Q: The target is the sulfurtransferase TusD from Pseudidiomarina aestuarii: MAALVLALHQSLDEGVPLQQSSLLAYHYAQAALLSGHQILQVFFYQDAVQLARCDLHDPLLKTTQQLWQQLAQQHDFDLVYCATIAEREFGLQREDIAVGFIGAGVTEFAQAAARANRVLQF

The starting nanobody, numbered sequentially along its chain, is: QVQLQESGGGLVQAGGSLRLSCAASGSTFSIYAVGWYRQAPGKEREFVAGILRGGLAFYADSVKGRFTISRDNAKNTVYLQMNSLKPEDTAVYYCAVLREGGEVYGGRDPSEYDYWGQGTQVTVSS

Structure prediction before any mutation:
């Protein structure tokens, strides 16, 4: 059993490869949990902060967000978005954020990463 | 909606220890983060420690190394172990719940917490 932190940093735009990376991370997380590993945190930074929006319209992104929300609720891990990037790059405020996501900075990510056996980037 | 009940306060000599508990009840909401704050007479309420659902903990500089926060999600209870207590730790200690969409930068902004307990007195004699 390993303690994991997952970091999502690739863009979740309308381009095909970037949408696939967020689902890849989800499937990895689900497989890791089924294998008896623990997830401490999933950290959304750079363009991936947009997956935390409450107003997603793209059906694939919306489904991916819902899958993350359900998995985190079921397994008691944190969905953390980089609040600095969300505000500075995308103008997102707290009211723009979906249920189940917590804003934090890189210091909080580093603290979680220091507790983990492995940090995986997607 | 949510009721928070602190317990475990009391009188202790300097260098001693206390363990505070915060039990949440009243609704089936998701608790994403819990914080401990304290307020000494004549002072503003200040952050002590906070913990996320996934176990990531944050501490004020004044308590690092002496206080440990933990949570039991199955019991909806958060604990604050306070060791090496000093007279300046004397205060009413409050627990609070961070709502969804909130931000955690070391847990310093009490306005991000929507639900507060009634408080428990901790008195550290010299």

A: All structures and binding outcomes here are computer predictions, not measurements.

Q: What happens with G55S and F58V in CDR2, plus E112R in CDR3?

A: This candidate is predicted to bind far worse and has no reliable pose. In the starting design, binder Phe58 rests against target Glu108 and Gln111, and binder Glu112 forms a salt bridge with target Arg94. Shrinking the ring and reversing the charge could both cost, but their effects cannot be separated from that of G55S.

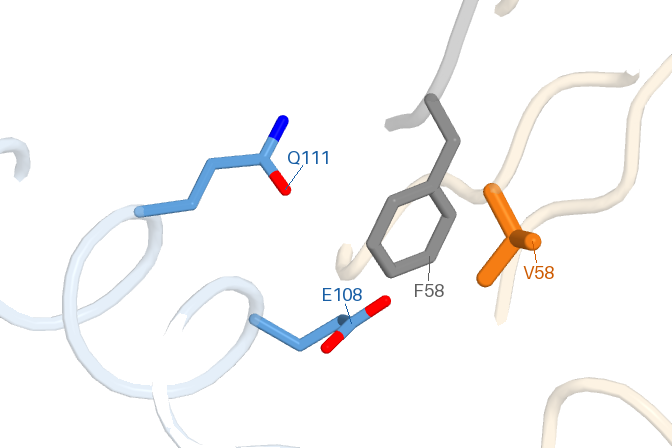
F58V near target Glu108 and Gln111, with the old side chain gray, the new one orange and target residues blue. Dashes in these pictures mark polar contacts in a single prediction; the text follows the consensus of the predictions, so the two can differ.

Q: How about Y32R in CDR1, G54M in CDR2 and G101L in CDR3?

A: They come out far behind in the prediction, with no dependable placement. Binder Tyr32 originally lies against target Gly100 and Ile102, while the backbone of binder Gly54 hydrogen-bonds to target Asp78. Giving two glycines large side chains may crowd the interface.

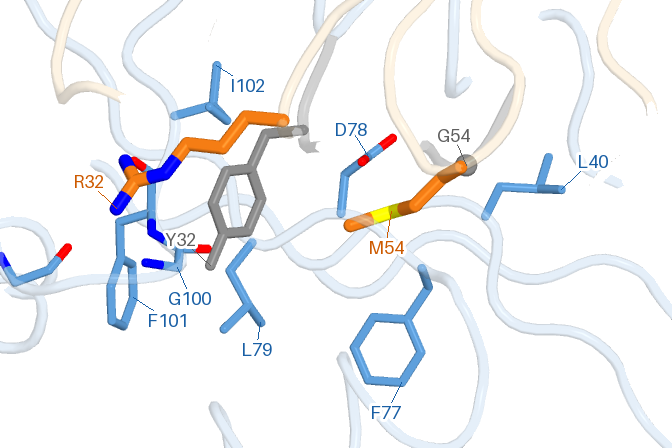
G54M and Y32R, overlaid on the earlier pose, near target Asp78, Gly100 and Ile102.

Q: And L56F alone, in CDR2?

A: It is predicted to impair binding. Binder Leu56 sits against Glu108, Gln111 and Ala112 on a target helix. Phenylalanine trades Gln111 for Arg115, and binder Tyr32 gains a hydrogen bond to the backbone of target Gly100. These contacts do not clearly explain the loss, though a rigid ring may fit the helix less well.

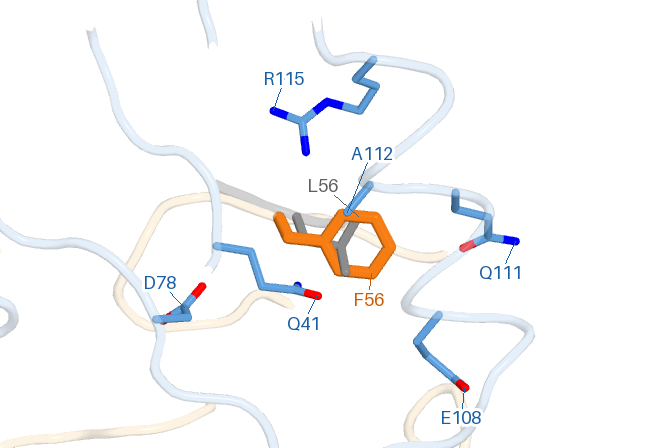
L56F beside target Glu108, Gln111, Ala112 and Arg115.

Q: What does R53Y do, in the same loop?

A: The substitution is predicted to be very harmful, leaving no trustworthy pose. Binder Arg53 contacts target Asp76 and hydrogen-bonds to the backbone of target Phe77, while its own backbone bonds to target Asp78. A flexible, positive side chain probably suits this acidic patch much better than a neutral ring.

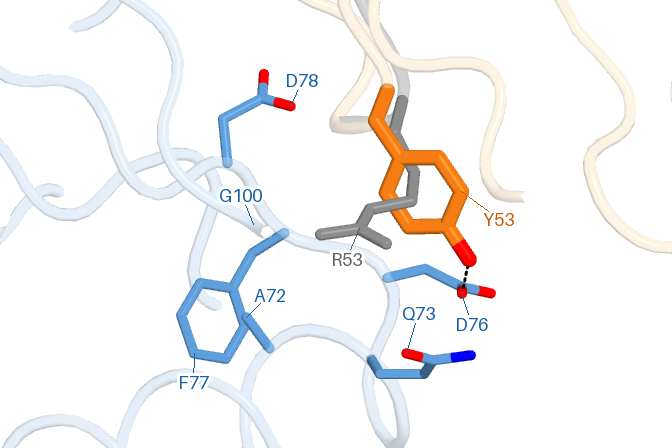
R53Y near target Asp76, Phe77 and Asp78.

Q: What about G106D, in CDR3?

A: It is predicted to be harmless but brings no gain, so the starting design remains the incumbent. The backbone hydrogen bond from binder position 106 to target Glu108 disappears, as does binder Leu56's contact with target Ala112. Aspartate finds no steady partner, which suggests that the bond is dispensable.

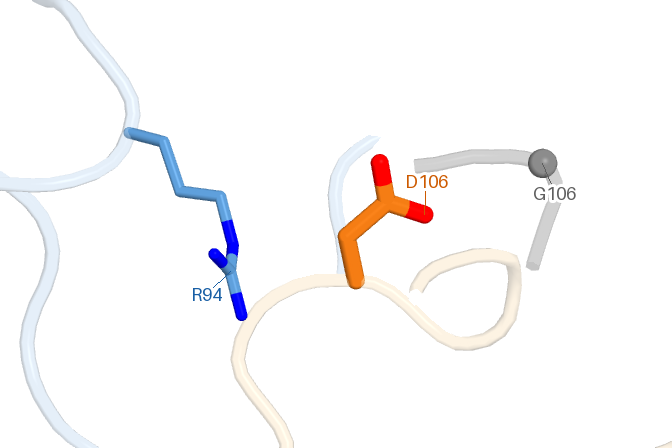
G106D and target Arg94, with the old binder overlaid on the new pose.

Q: How do F29L in CDR1 and E100R in CDR3 fare?

A: The pair is predicted to improve binding, and this candidate becomes the incumbent. Binder Leu29 only brushes target Gln73. Where binder Glu100 contacts just target Val99, Arg100 lies along target Ile97, Ala98 and Val99, hydrogen-bonds to the Ile97 backbone, and bonds through its own backbone to target Arg94. Binder Arg99 also gains a backbone bond with target Gly100. This fuller grip on the loop may outweigh the repulsion between binder Arg100 and target Arg94, although neither substitution is tested alone.

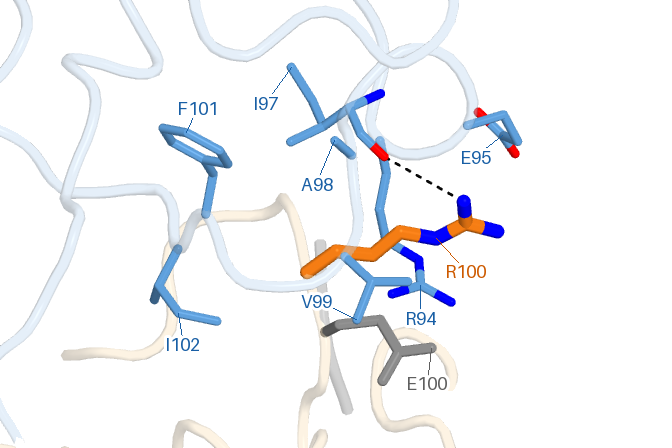
E100R among target Arg94, Ile97, Ala98 and Val99.

Q: Building on that, what does Y32T do in CDR1?

A: It comes out ahead in the prediction and is carried forward. Binder Thr32 keeps the tyrosine's contacts with target Gly100 and Ile102 but gives up Val99. No new contact explains the gain; perhaps a compact side chain lets the neighboring loops settle more easily.

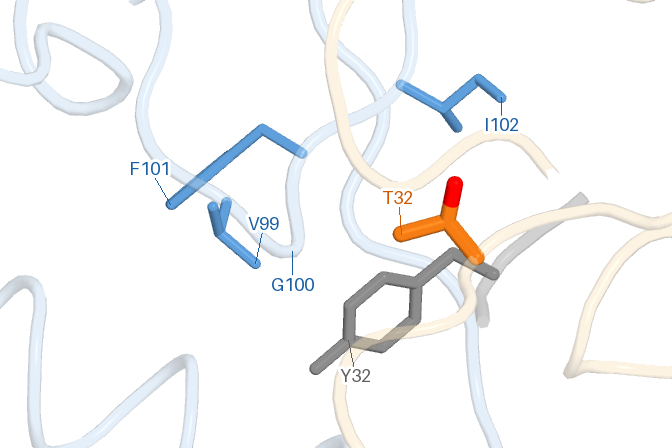
Y32T beside target Val99, Gly100 and Ile102.

Q: And L56M in CDR2 with E112Q in CDR3?

A: Predicted binding is essentially unchanged, so the incumbent stays. Binder position 56 moves from target Arg115 to Ala112, and binder Thr32 loses target Ile102. Binder Gln112 keeps the glutamate's backbone hydrogen bond to target Arg94, a bond that needs no side-chain charge.

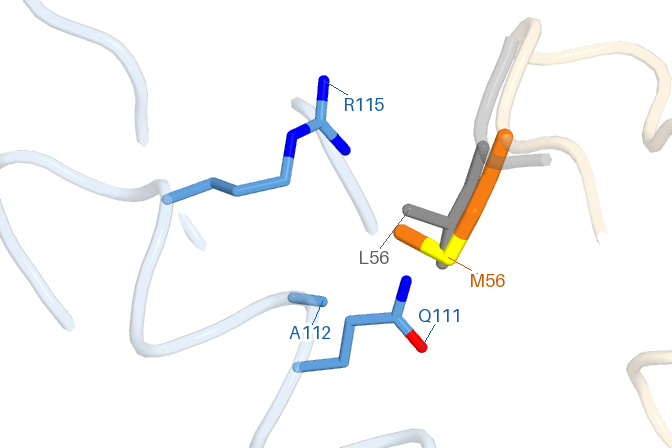
L56M near target Gln111, Ala112 and Arg115.

Q: What follows from G54Y, in CDR2?

A: The candidate is predicted to bind much worse. Binder Tyr54 reaches target Leu40 but loses glycine's backbone bond to target Asp78. The salt bridge that binder Arg53 makes with target Asp76 in the incumbent goes too. The ring probably displaces CDR2 from this strand, so glycine's small size seems to matter.

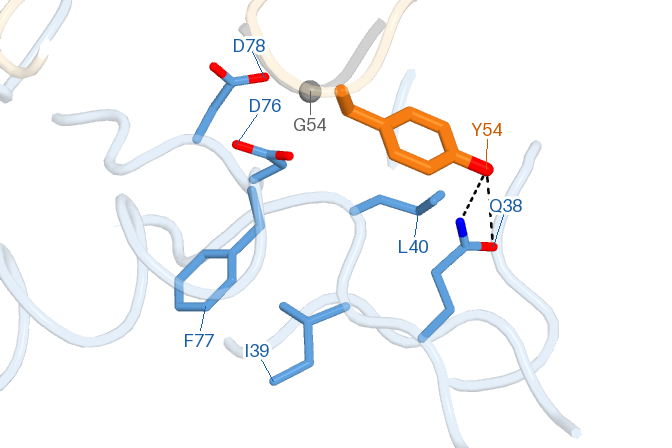
G54Y near target Leu40, Asp76 and Asp78.

Q: How about T32G in CDR1, with G101V and E103Y in CDR3?

A: Together they are predicted to impair binding severely. Binder Gly32 has no side chain to hold target Gly100 and Ile102. Binder Val101 touches Ile102 but gives up glycine's backbone pairing with target Phe101, while binder Tyr103 still contacts target Ala83. The lost packing and pairing are both plausible causes.

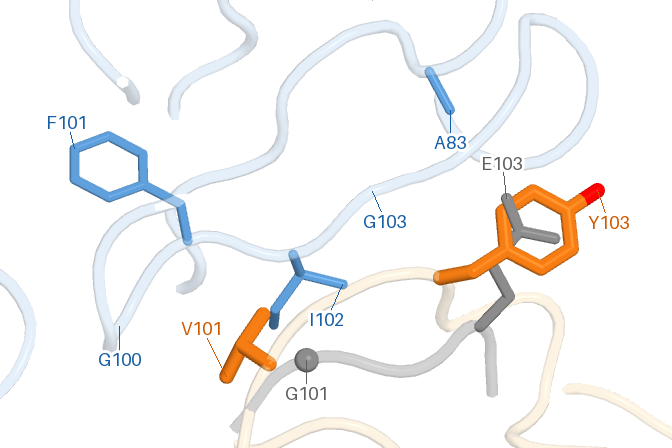
G101V and E103Y near target Ala83, Phe101 and Ile102, with the old binder overlaid on the new pose.

Q: What about L98I and G101N, both in CDR3?

A: This candidate falls far behind in the prediction. Binder Ile98 only grazes target Ile102, against which leucine sits firmly. Binder Asn101 contacts target Arg94 and Ile97 but, like valine, loses the backbone pairing with target Phe101. That repetition hints that the pairing depends on glycine's size or flexibility.

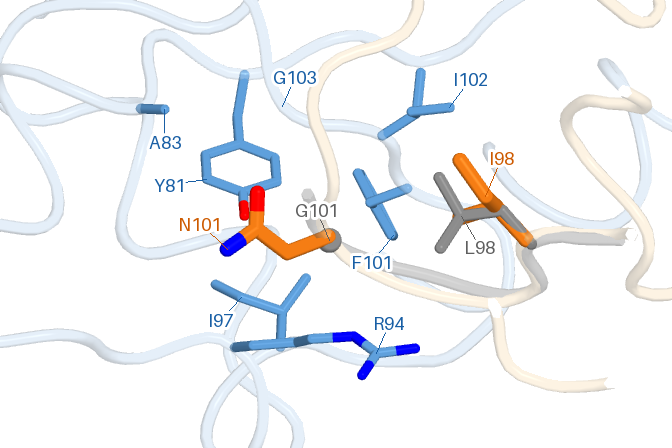
G101N and L98I near target Arg94, Ile97, Phe101 and Ile102.

Q: And L56M and F58W in CDR2, together with L98I in CDR3?

A: The combination is predicted to be helpful and becomes the incumbent. Binder Met56 touches target Ala112 as well as Arg115. Binder Trp58 has no steady contact, where phenylalanine skims target Gln111, and binder Ile98 again loosens contact with target Ile102. Meanwhile, the backbone bond to target Gly103 passes from binder Gly102 to binder Gly101, and binder Tyr105 gains target Val80. This rearrangement may help, but no substitution earns individual credit. L98I is evidently tolerable here, which casts more suspicion on G101N.

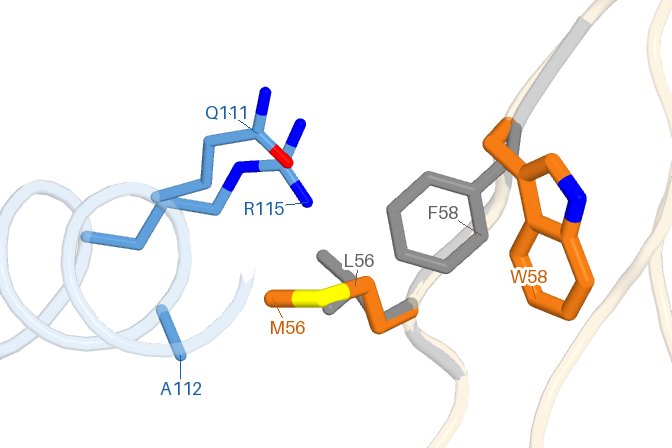
L56M and F58W near target Gln111, Ala112 and Arg115.

Q: What happens with G54R in CDR2, plus Y105S and D114W in CDR3?

A: They are predicted to be very harmful, and no reliable pose emerges. In the incumbent, binder Gly54 bonds to target Asp78, and binder Asp114 forms a salt bridge with target Arg94. Binder Tyr105 hydrogen-bonds to target Gln41 and covers target Val80, Ala104 and Glu108. Crowding the first site, removing the charge or losing the ring could each contribute.

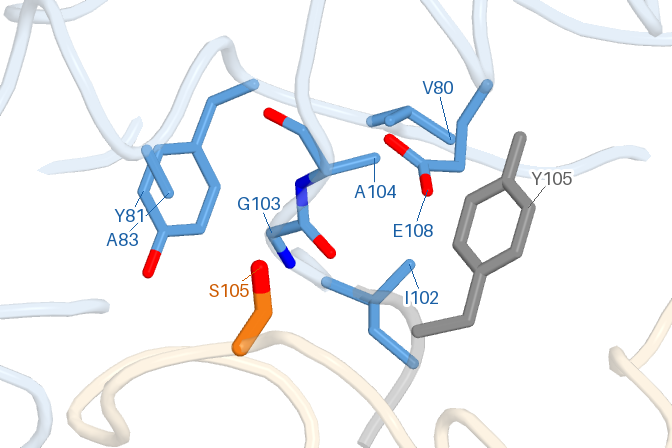
Y105S, overlaid on the earlier pose, near target Val80, Ala104 and Glu108.

Q: How do R100I and E103R fare, in CDR3?

A: Binding is predicted to be far worse. Binder Arg103 replaces a like-charge pairing with a salt bridge to target Glu87. However, binder Ile100 loses arginine's hold on target Ile97 and Ala98, and binder Met56 shifts off target Ala112 and Arg115. The new bridge apparently cannot make up for those losses.

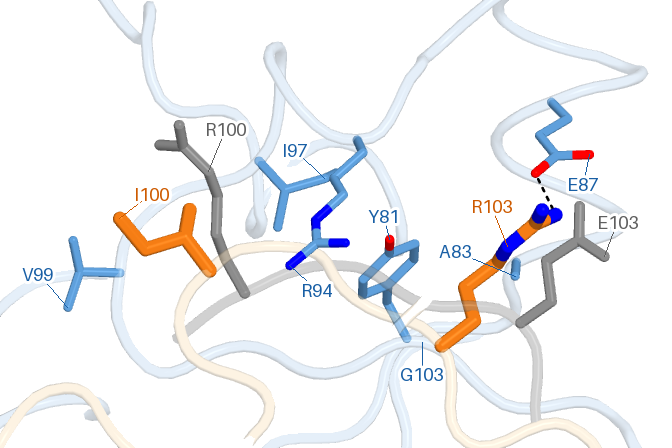
R100I and E103R near target Glu87, Arg94, Ile97 and Val99.

Q: What about S30I in CDR1, with G102D and Y105F in CDR3?

A: The candidate comes out behind in the prediction. Binder Ile30 makes firmer contact with target Val99 than serine does, and binder Asp102, like glycine, touches the target only lightly. Binder Phe105 lacks the hydroxyl for bonding to target Gln41 and loses all steady contact, suggesting that the hydroxyl helps seat the ring.

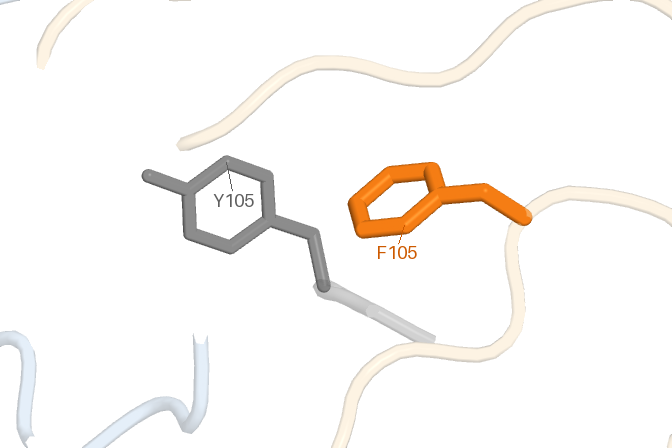
Y105F, with the old binder overlaid on the new pose and no target residue close enough to draw.

Q: And S30L in CDR1, G54P in CDR2 and R100Y in CDR3?

A: A large loss of binding is predicted. Binder Leu30 gains contacts with target Gln69, Gln73, Val99 and Gly100. But binder Pro54, which has no backbone NH, loses the hydrogen bond to target Asp78, and binder Tyr100 lets go of target Ile97 and Ala98. The added packing seems a poor exchange for these anchors.

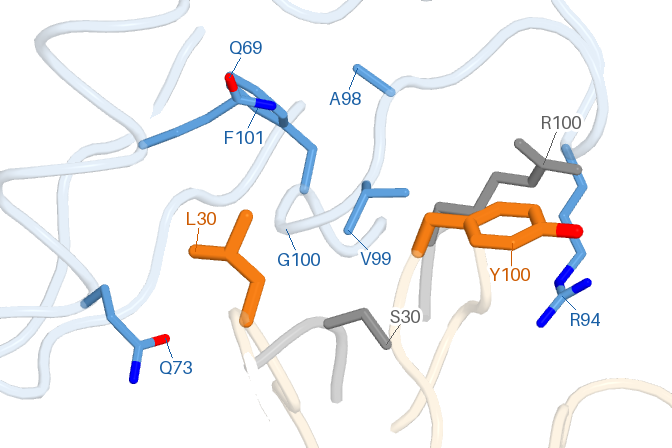
R100Y and S30L near target Gln69, Gln73, Arg94 and Val99.

Q: What do R100K, Y105H and E112M do, all in CDR3?

A: They are predicted to impair binding. Binder Lys100 keeps arginine's main contacts and adds a bond to the backbone of target Glu95. Binder Met112 retains the backbone bond to target Arg94 but no longer lies against it. Binder His105 bonds to target Glu108 while losing target Gln41, Val80, Gly103 and Ala104, making it the likeliest cause, though not an isolated one.

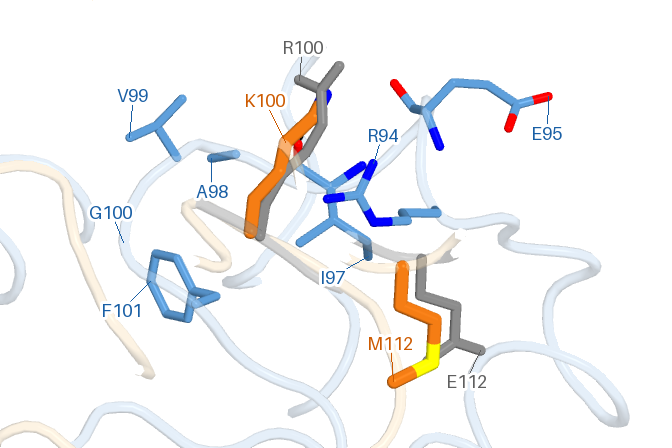
R100K and E112M near target Arg94, Glu95, Ile97 and Val99.

Q: How about S30L in CDR1, R53N in CDR2 and R100P in CDR3?

A: This candidate is predicted to bind much worse. Binder Leu30 finds no steady partner this time. Binder Asn53 keeps the backbone bond to target Asp78 but loses the salt bridge to target Asp76, and binder Pro100 retains only target Val99. Giving up both arginines probably weakens two separate footholds.

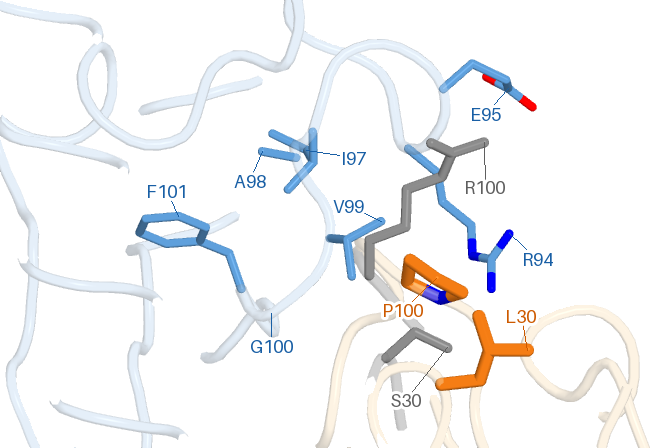
R100P and S30L near target Arg94, Ile97, Ala98 and Val99.

Q: Which design is best overall?

A: The incumbent carrying F29L, Y32T, L56M, F58W, L98I and E100R is predicted to bind far better than the start, with a confidently modelled interface. Its sequence is: QVQLQESGGGLVQAGGSLRLSCAASGSTLSITAVGWYRQAPGKEREFVAGILRGGMAWYADSVKGRFTISRDNAKNTVYLQMNSLKPEDTAVYYCAVIRRGGEVYGGRDPSEYDYWGQGTQVTVSS

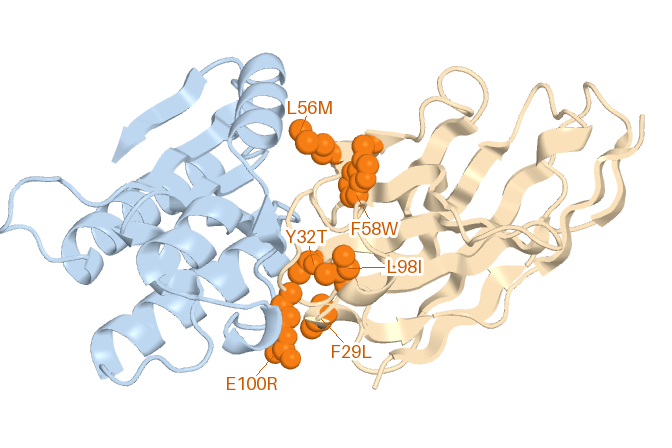
The final complex, with the target pale blue, the binder pale orange and side chains that differ from the start as orange spheres.

Q: What does this target want from a binder?

A: The clearest preferences come from single substitutions. The predictions favor arginine at binder position 53, facing target Asp76, and glycine at 54, bonding to target Asp78. They prefer threonine to tyrosine at binder position 32, against target Gly100 and Ile102. At binder position 56, leucine or methionine suits the target helix better than phenylalanine.

The evidence for CDR3 comes mostly from combined substitutions, so it is less certain. It favors a long, positive side chain at binder position 100, along target Ile97 to Val99, and glycine at 101 for backbone pairing. It also supports keeping binder Tyr105, reaching target Gln41 and Val80, and binder Asp114, paired with target Arg94.

The predictions argue against aromatic rings at binder positions 53, 54 and 56, side chains in place of binder Gly54 or Gly101, and extra packing or salt bridges gained at the expense of these anchors.